Designing a minibinder for an HNH nuclease domain-containing protein

The target is an HNH nuclease domain-containing protein from Mycoplasmopsis felis, possibly just one domain of it.

Target sequence: MKINLDNALKLWRLRYGNESEIQDYTGKWIKRDHYEGSGISSDYVWNIDHLIPKSRGGGDNQDNLVICHVETNEEKADRTSWIGYDADGDWINLQINRKRIINQDTREVLYDPKWYKQKYRIQIRQTQQN

Starting binder: QPELFPLLQRQRENRRVAEAAVKTNPEIAAAYERAKELKASAPGGDLRLYGRLARRLVRAELRKQGLPASVVSALPV

Modelled complex:
């Protein structure tokens, strides 16, 4: 299921403010205006992943949503331990640990939902057309 | 100053340093232009492969010029 553009952009603003470009947790660059399905074909297309996959009981709650490059999402799929790739194509040994994403080799925390403390809850609506 | 998560603030600062290097160092500027040409030439718009090659080309030059890894990784290509 895909989150509609309006809610995706609200989530982006909540996490990144007015930033037009950021790096996801693997270091790949994404551009705010290049949400998947926007009609733009680029190296900066992003979508929204579930930290805990839906197939493993993950919900659509805001705390479980991760903004990332479409390739980062594909590399993770529904896995909780996987090989991802940075912007240079070098692989990263990744794991979900205690609702965080870590580098299994270095044990560095690469993504923690608590970093994005939420002053409010947004209403998340998923698009029916995707 | 916007209230940003400190990691994002550091990314912005490193990116500004990398972008300044592109503007002021002729070797980096040349690599950057070559990288853009490589992406533009991608057959069928295969940006996954050609984007990766372009990034490696620019980042190799940034490393050669002695920029730290945090700055090298911060340049969008």
């Amino acid at each position: 299921m895909k989150i509609n553009l309006d809610n995706a952009l609200k989530l982006w603003r909540l996490r990144y403010g007015n930033e037009s470009e950021i790096q996801d947790y693997t270091g790949k660059w994404i551009k705010r205006d290049h949400y998947e399905g926007s009609g733009i074909s680029s190296d900066y297309v992003w979508n929204i992943d579930h930290l805990i996959p839906k197939s493993r009981g993950g919900g659509d709650n805001q705390d479980n949503l991760v903004i990332c490059h479409v390739e980062t999402n594909e590399e993770k799929a529904d896995r909780t331990s996987w090989i991802g790739y940075d912007a240079d194509g070098d692989w990263i040994n990744l794991q979900i640990n205690r609702k965080r994403i870590i580098n299994q080799d270095t044990r560095e925390v690469l993504y923690d939902p608590k970093w994005y403390k939420q002053k409010y809850r947004i209403q998340i609506r998923q698009t029916q057309q995707n | 100053q916007p209230e940003l998560f400190p990691l994002l603030q550091r990314q912005r600062e490193n990116r500004r340093v990398a972008e300044a290097a592109v503007k002021t160092n002729p070797e980096i500027a040349a690599a950057y232009e070559r990288a853009k040409e490589l992406k533009a030439s991608a057959p069928g718009g295969d940006l996954r492969l050609y984007g990766r090659l372009a990034r490696r080309l620019v980042r190799a030059e940034l490393r050669k010029q002695g920029l730290p890894a945090s700055v090298v990784s911060a340049l969008p290509v």

All structures and outcomes here are computed predictions, and none is an experimental measurement.

1. What do L4K, L47S and L75E do to the starting binder, our first reference? Predicted affinity falls. In the reference, L47 in helix 3 rests against the target's S42, while the loop residues L4 and L75 graze its Y16/E19 and W29, respectively. The variant cannot be placed reliably on the target. Trading three leucines for polar residues may remove useful nonpolar surface, though no single substitution can be blamed.

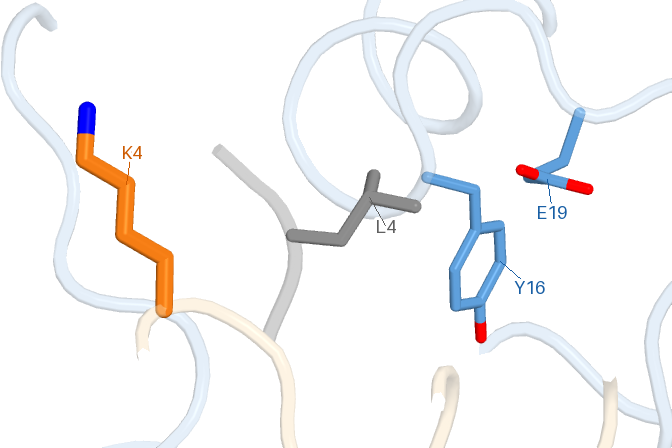
L4K near the target's Y16 and E19, with the variant laid onto the earlier pose; the old side chain is gray, the new one orange and the target's residues blue. Dashes in these pictures mark polar contacts in a single prediction; only those that persist from model to model count as bonds in the text.

2. How do F5M, R12H and P76W fare together? Predicted affinity is essentially unchanged, and the reference stays. The loop residue F5 lay against the target's W115, whereas methionine finds no stable partner. In helix 1, H12 still touches the target's E19, but a hydrogen bond replaces the salt bridge. Near the C-terminus, the larger W76 keeps proline's contact with the target's W29 and also reaches Y44. Gains and losses may cancel.

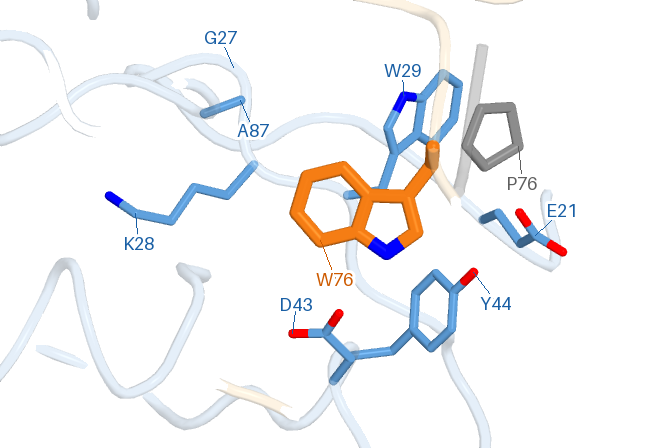
P76W with nearby target residues, including E21, W29 and Y44.

3. What about Q11F, L47I and G51A? This combination scores below the reference, and its binding geometry is uncertain. Q11, in helix 1, hydrogen-bonds to the backbone of the target's Q23, which a phenylalanine side chain cannot do. The other substitutions reshape helix 3 beside the target's S42 and D43. The missing bond is a plausible cause, but the effects cannot be separated.

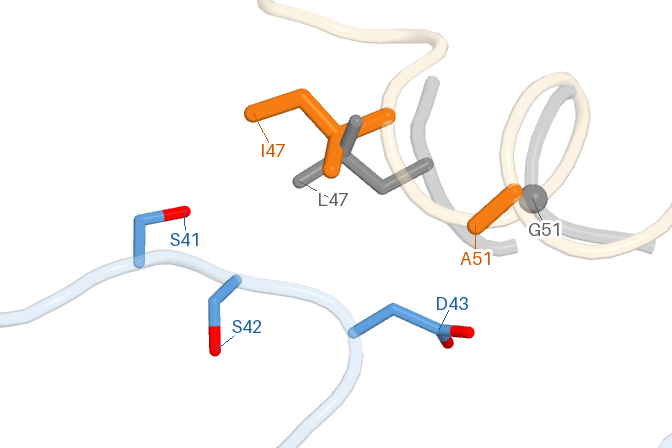
L47I and G51A beside the target's S41, S42 and D43.

4. What happens with F5T and Q11Y? The pair is expected to hurt binding, and no dependable model of the complex emerges. Threonine removes the ring that met the target's W115. Tyrosine can form hydrogen bonds, but its bulk and rigidity may prevent it from meeting the target's Q23 backbone as glutamine does.

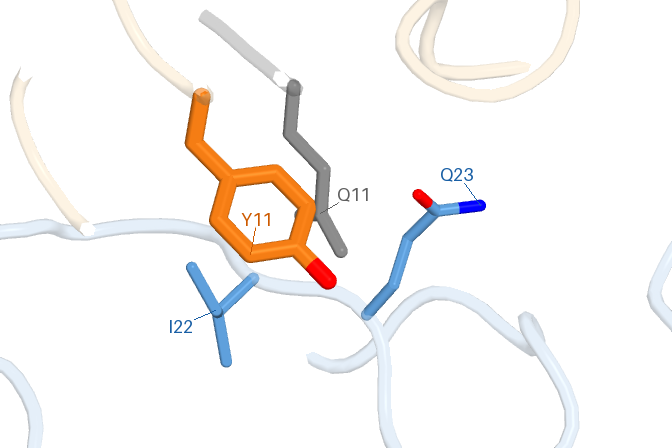
Q11Y next to the target's I22 and Q23.

5. How does the binder respond to L47K and V77H? They are computed to be unfavorable, leaving its position on the target unresolved. Lysine puts a charge where leucine lay against the target's S42. The terminal V77 bonds to the target's Y44 through its backbone, which histidine could also do in principle, so that contact alone does not explain the result.

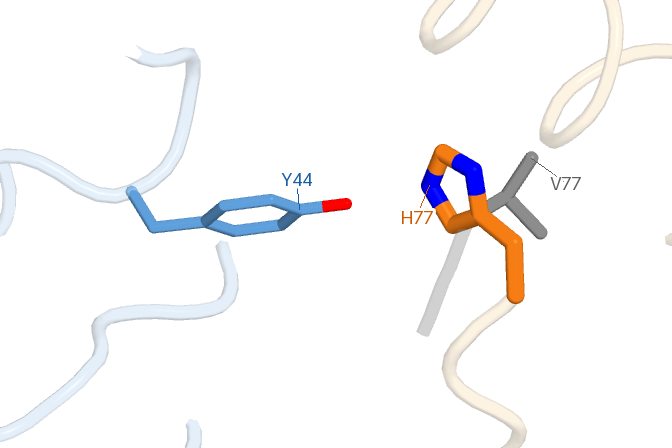
V77H beside the target's Y44.

6. Do L8Q and Q11M, both in helix 1, change the prediction? They are predicted to impair binding, with no trustworthy placement for the variant. L8 offered a nonpolar surface to the ring of the target's Y16, and Q11 offered an amide to the Q23 backbone. The substitutions reverse that pattern of polarity, which may suit neither site.

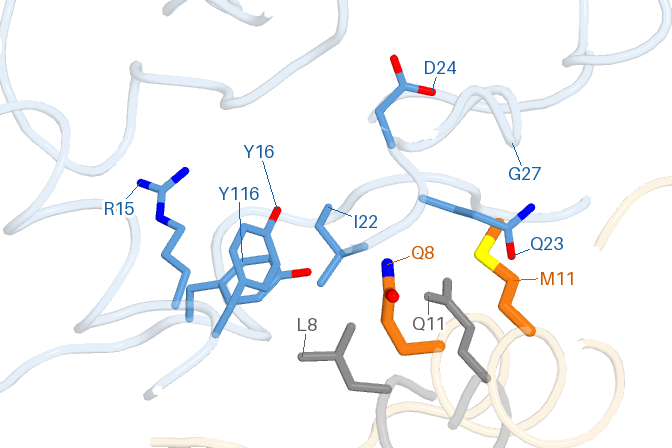
L8Q and Q11M among target residues including Y16, I22 and Q23.

7. What comes of L47F and L75V? Predicted affinity drops, and the docking becomes uncertain. Both positions stay hydrophobic, so shape is a likelier issue. A phenyl ring may fit poorly against the target's S42, or the shorter valine may alter the binder loop that brushes the target's W29.

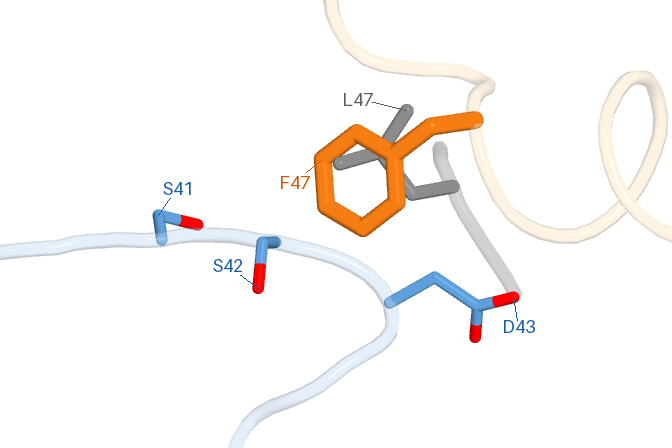
L47F by the target's S41, S42 and D43.

8. Where do Q11N and L47G leave the design? It scores below the reference, again without a reliable bound structure. Asparagine keeps the amide but is one carbon shorter, perhaps too short to reach the target's Q23 backbone. Glycine removes the side chain that met the target's S42 and tends to loosen helices. None of the first eight trials is carried forward.

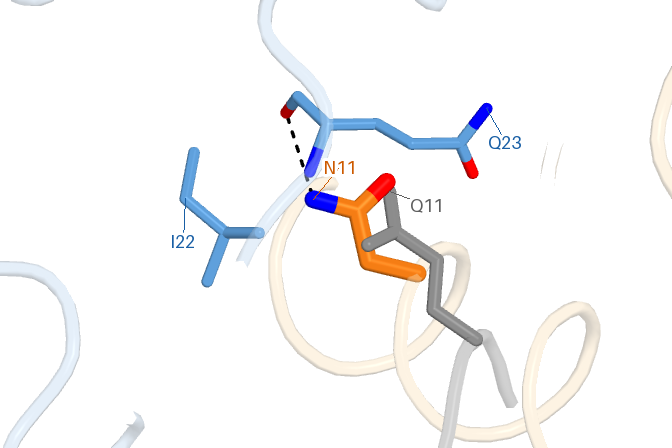
Q11N near the target's I22 and Q23.

9. What is the effect of L47I with R59F? Predicted affinity rises sharply, and this becomes the reference. Where leucine met only the target's S42, the differently branched I47 also touches S41 and D43. Further along helix 3, F59 lies against the target's D88 in place of arginine's salt bridge. Elsewhere, the binder's L8 gains contact with the target's E19, while R12 loses some. A closer fit may outweigh the lost charge pair, but neither substitution is tested alone. L47I also appeared in trial 3, so its companions evidently matter.

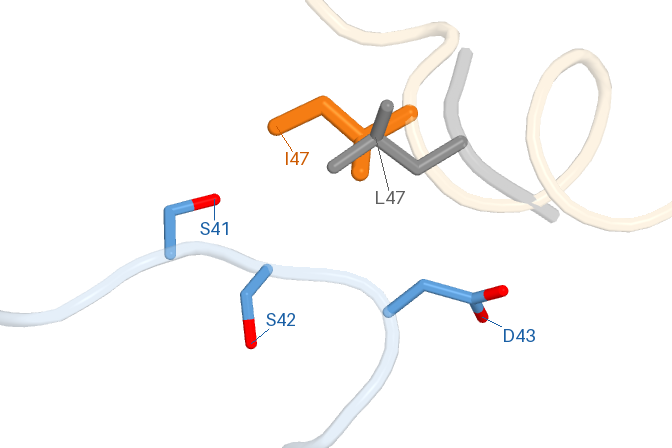
L47I alongside the target's S41, S42 and D43.

10. How do R48H and A74Y compare with this reference? They score far below it and are dropped. R48, in helix 3, formed salt bridges with the target's E71 and E74. The shorter, mostly neutral histidine loses these, although it hydrogen-bonds to D43 and touches H69 and E71. In helix 4, Y74 only skims the target's Q23 and W29, as alanine did. The binder's K39 and R52 gain salt bridges to the target's D43 and E71, but R63 loses its bridge to D88. The new pairings apparently fail to compensate.

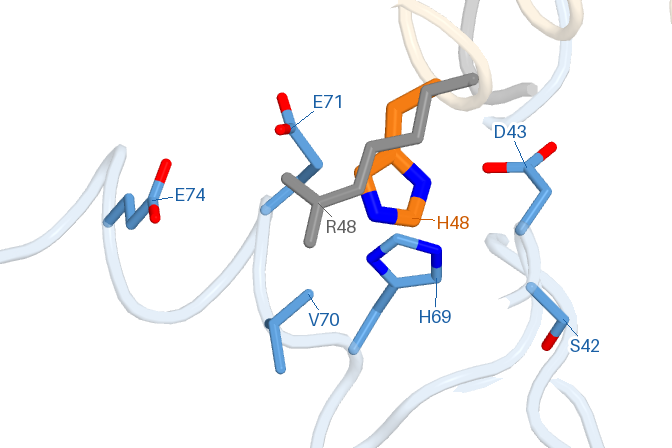
R48H among target residues including D43, H69, E71 and E74.

11. What follows from F59M and R63K? The pair is expected to hurt considerably, and the binding mode is no longer clear. Both helix 3 positions met the target's D88, one with a ring and the other with a salt bridge. Methionine is still nonpolar and lysine still positive, so the precise shape of one or both may matter.

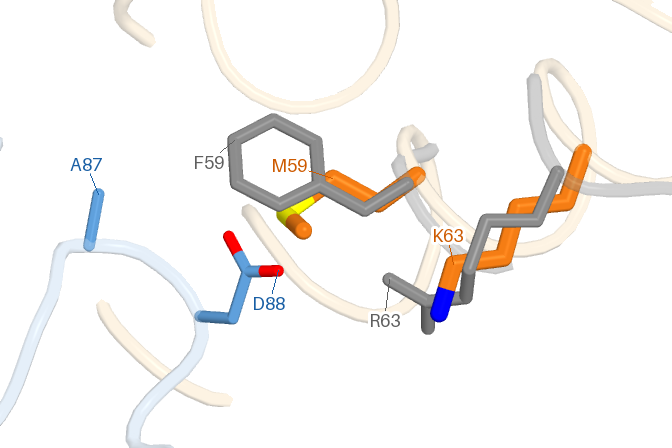
F59M and R63K near the target's A87 and D88.

12. And R63Q on its own? Predicted affinity falls steeply, with no credible placement on the target, so the reference stands. Neutral glutamine cannot replace the salt bridge to the target's D88. As the only substitution, it shows that position 63 matters. Trials 10 and 11 are consistent with a need for that bridge, perhaps specifically from arginine.

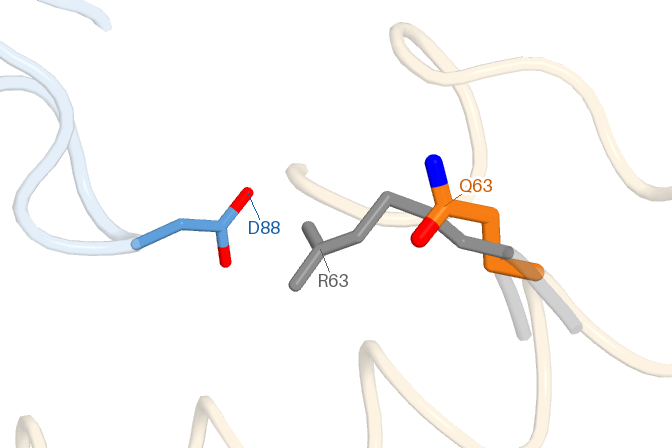
R63Q beside the target's D88.

13. What do Q11F and P76R bring? They are computed to be strongly unfavorable and are discarded, with the complex poorly defined. Phenylalanine again lacks a donor for the target's Q23 backbone, while arginine introduces a flexible, charged chain where proline met the target's W29. Every variant replacing Q11 has scored lower, though each also carries other substitutions.

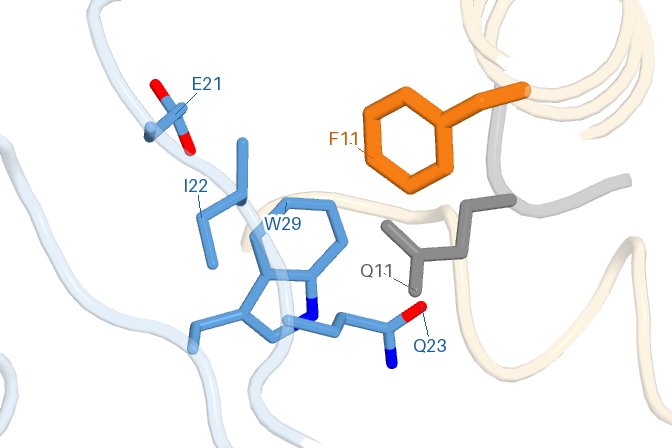
Q11F with the target's E21, I22, Q23 and W29.

14. Does R56K, in helix 3, make a difference? It is predicted to improve binding and joins the reference. Lysine keeps the positive charge and arginine's hydrogen bond to the backbone of the target's D88, while the binder's L8 loses contact with the target's E19. The contacts do not explain the gain.

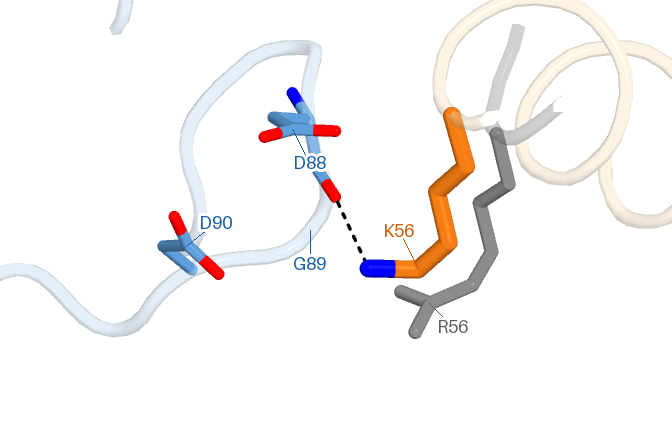
R56K beside the target's D88, G89 and D90.

15. What does P2F do in the N-terminal loop? Predicted affinity declines, so proline stays. P2 only brushed the target's Q123, and phenylalanine makes no lasting contact. Nearby, the binder's F5 loses the target's Y116, and L7 loses W115. Proline's rigidity may help hold these neighbors in position.

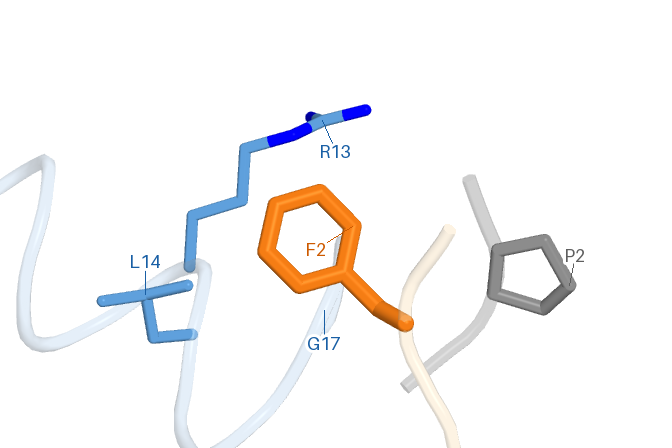
P2F near the target's R13, L14 and G17, with the old binder laid onto the new pose.

16. How do L7I, L8V and P76L play out? The variant scores far above the reference and replaces it. In helix 1, I7 keeps the target's W115 and adds Y116, while the smaller V8 keeps Y16 but gives up I22. L76 extends proline's contact with the target's W29 to E21 and Y44. The binder's F5, R48 and R52 gain contacts with the target's K117, D43 and D88, respectively. Meanwhile I47 loses the target's S41, F59 loses A87, and R48 loses its bridge to E74. Better nonpolar coverage of the target's aromatic rings is a plausible explanation, but the credit belongs to the set.

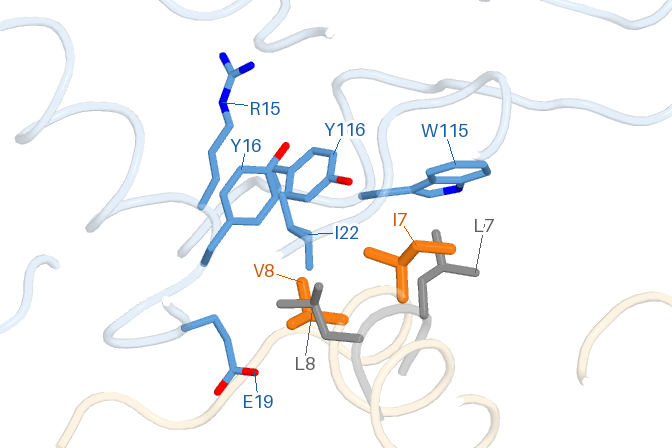
L8V and L7I among target residues including Y16, I22, W115 and Y116.

The design from trial 16 is the best overall. It carries L7I, L8V, L47I, R56K, R59F and P76L, scores far above the starting binder in predicted binding, and has a confidently modelled interface.

Final binder: QPELFPIVQRQRENRRVAEAAVKTNPEIAAAYERAKELKASAPGGDIRLYGRLARKLVFAELRKQGLPASVVSALLV

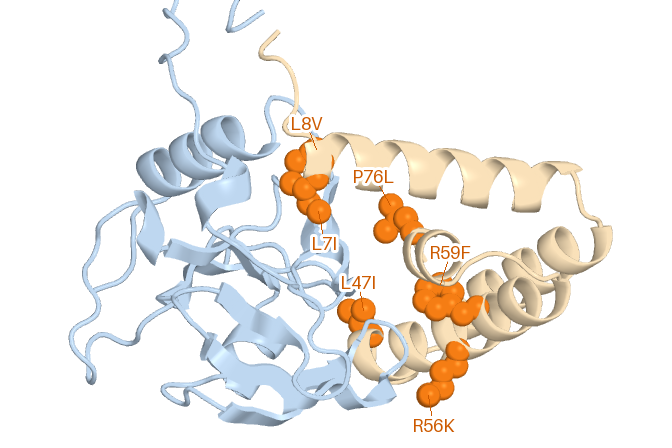
The final complex, with the target pale blue, the binder pale orange and side chains that differ from the start as orange spheres.

What does this target want? The predictions favor positive side chains facing its acidic residues. The binder's R12 and R15 pair with the target's E19 and E21, R48 with E71, R55 with D43, K56 with D90, and R63 with D88. Single substitutions support arginine at 63 and lysine at 56. Not every salt bridge is needed, since phenylalanine at 59, together with isoleucine at 47, is favored over the original pair.

The predictions also favor nonpolar side chains against the target's rings: the binder's F5 and I7 by the target's Y116, I7 also by W115, V8 by Y16, and L76 by W29 and Y44. Glutamine at 11 appears worth keeping for its bond to the target's Q23 backbone.

The clearest substitutions to avoid are R63Q and P2F. On weaker evidence from combined substitutions, the predictions also discourage replacing Q11 or R48, making position 8 polar, and putting a polar residue, an aromatic residue or glycine at 47.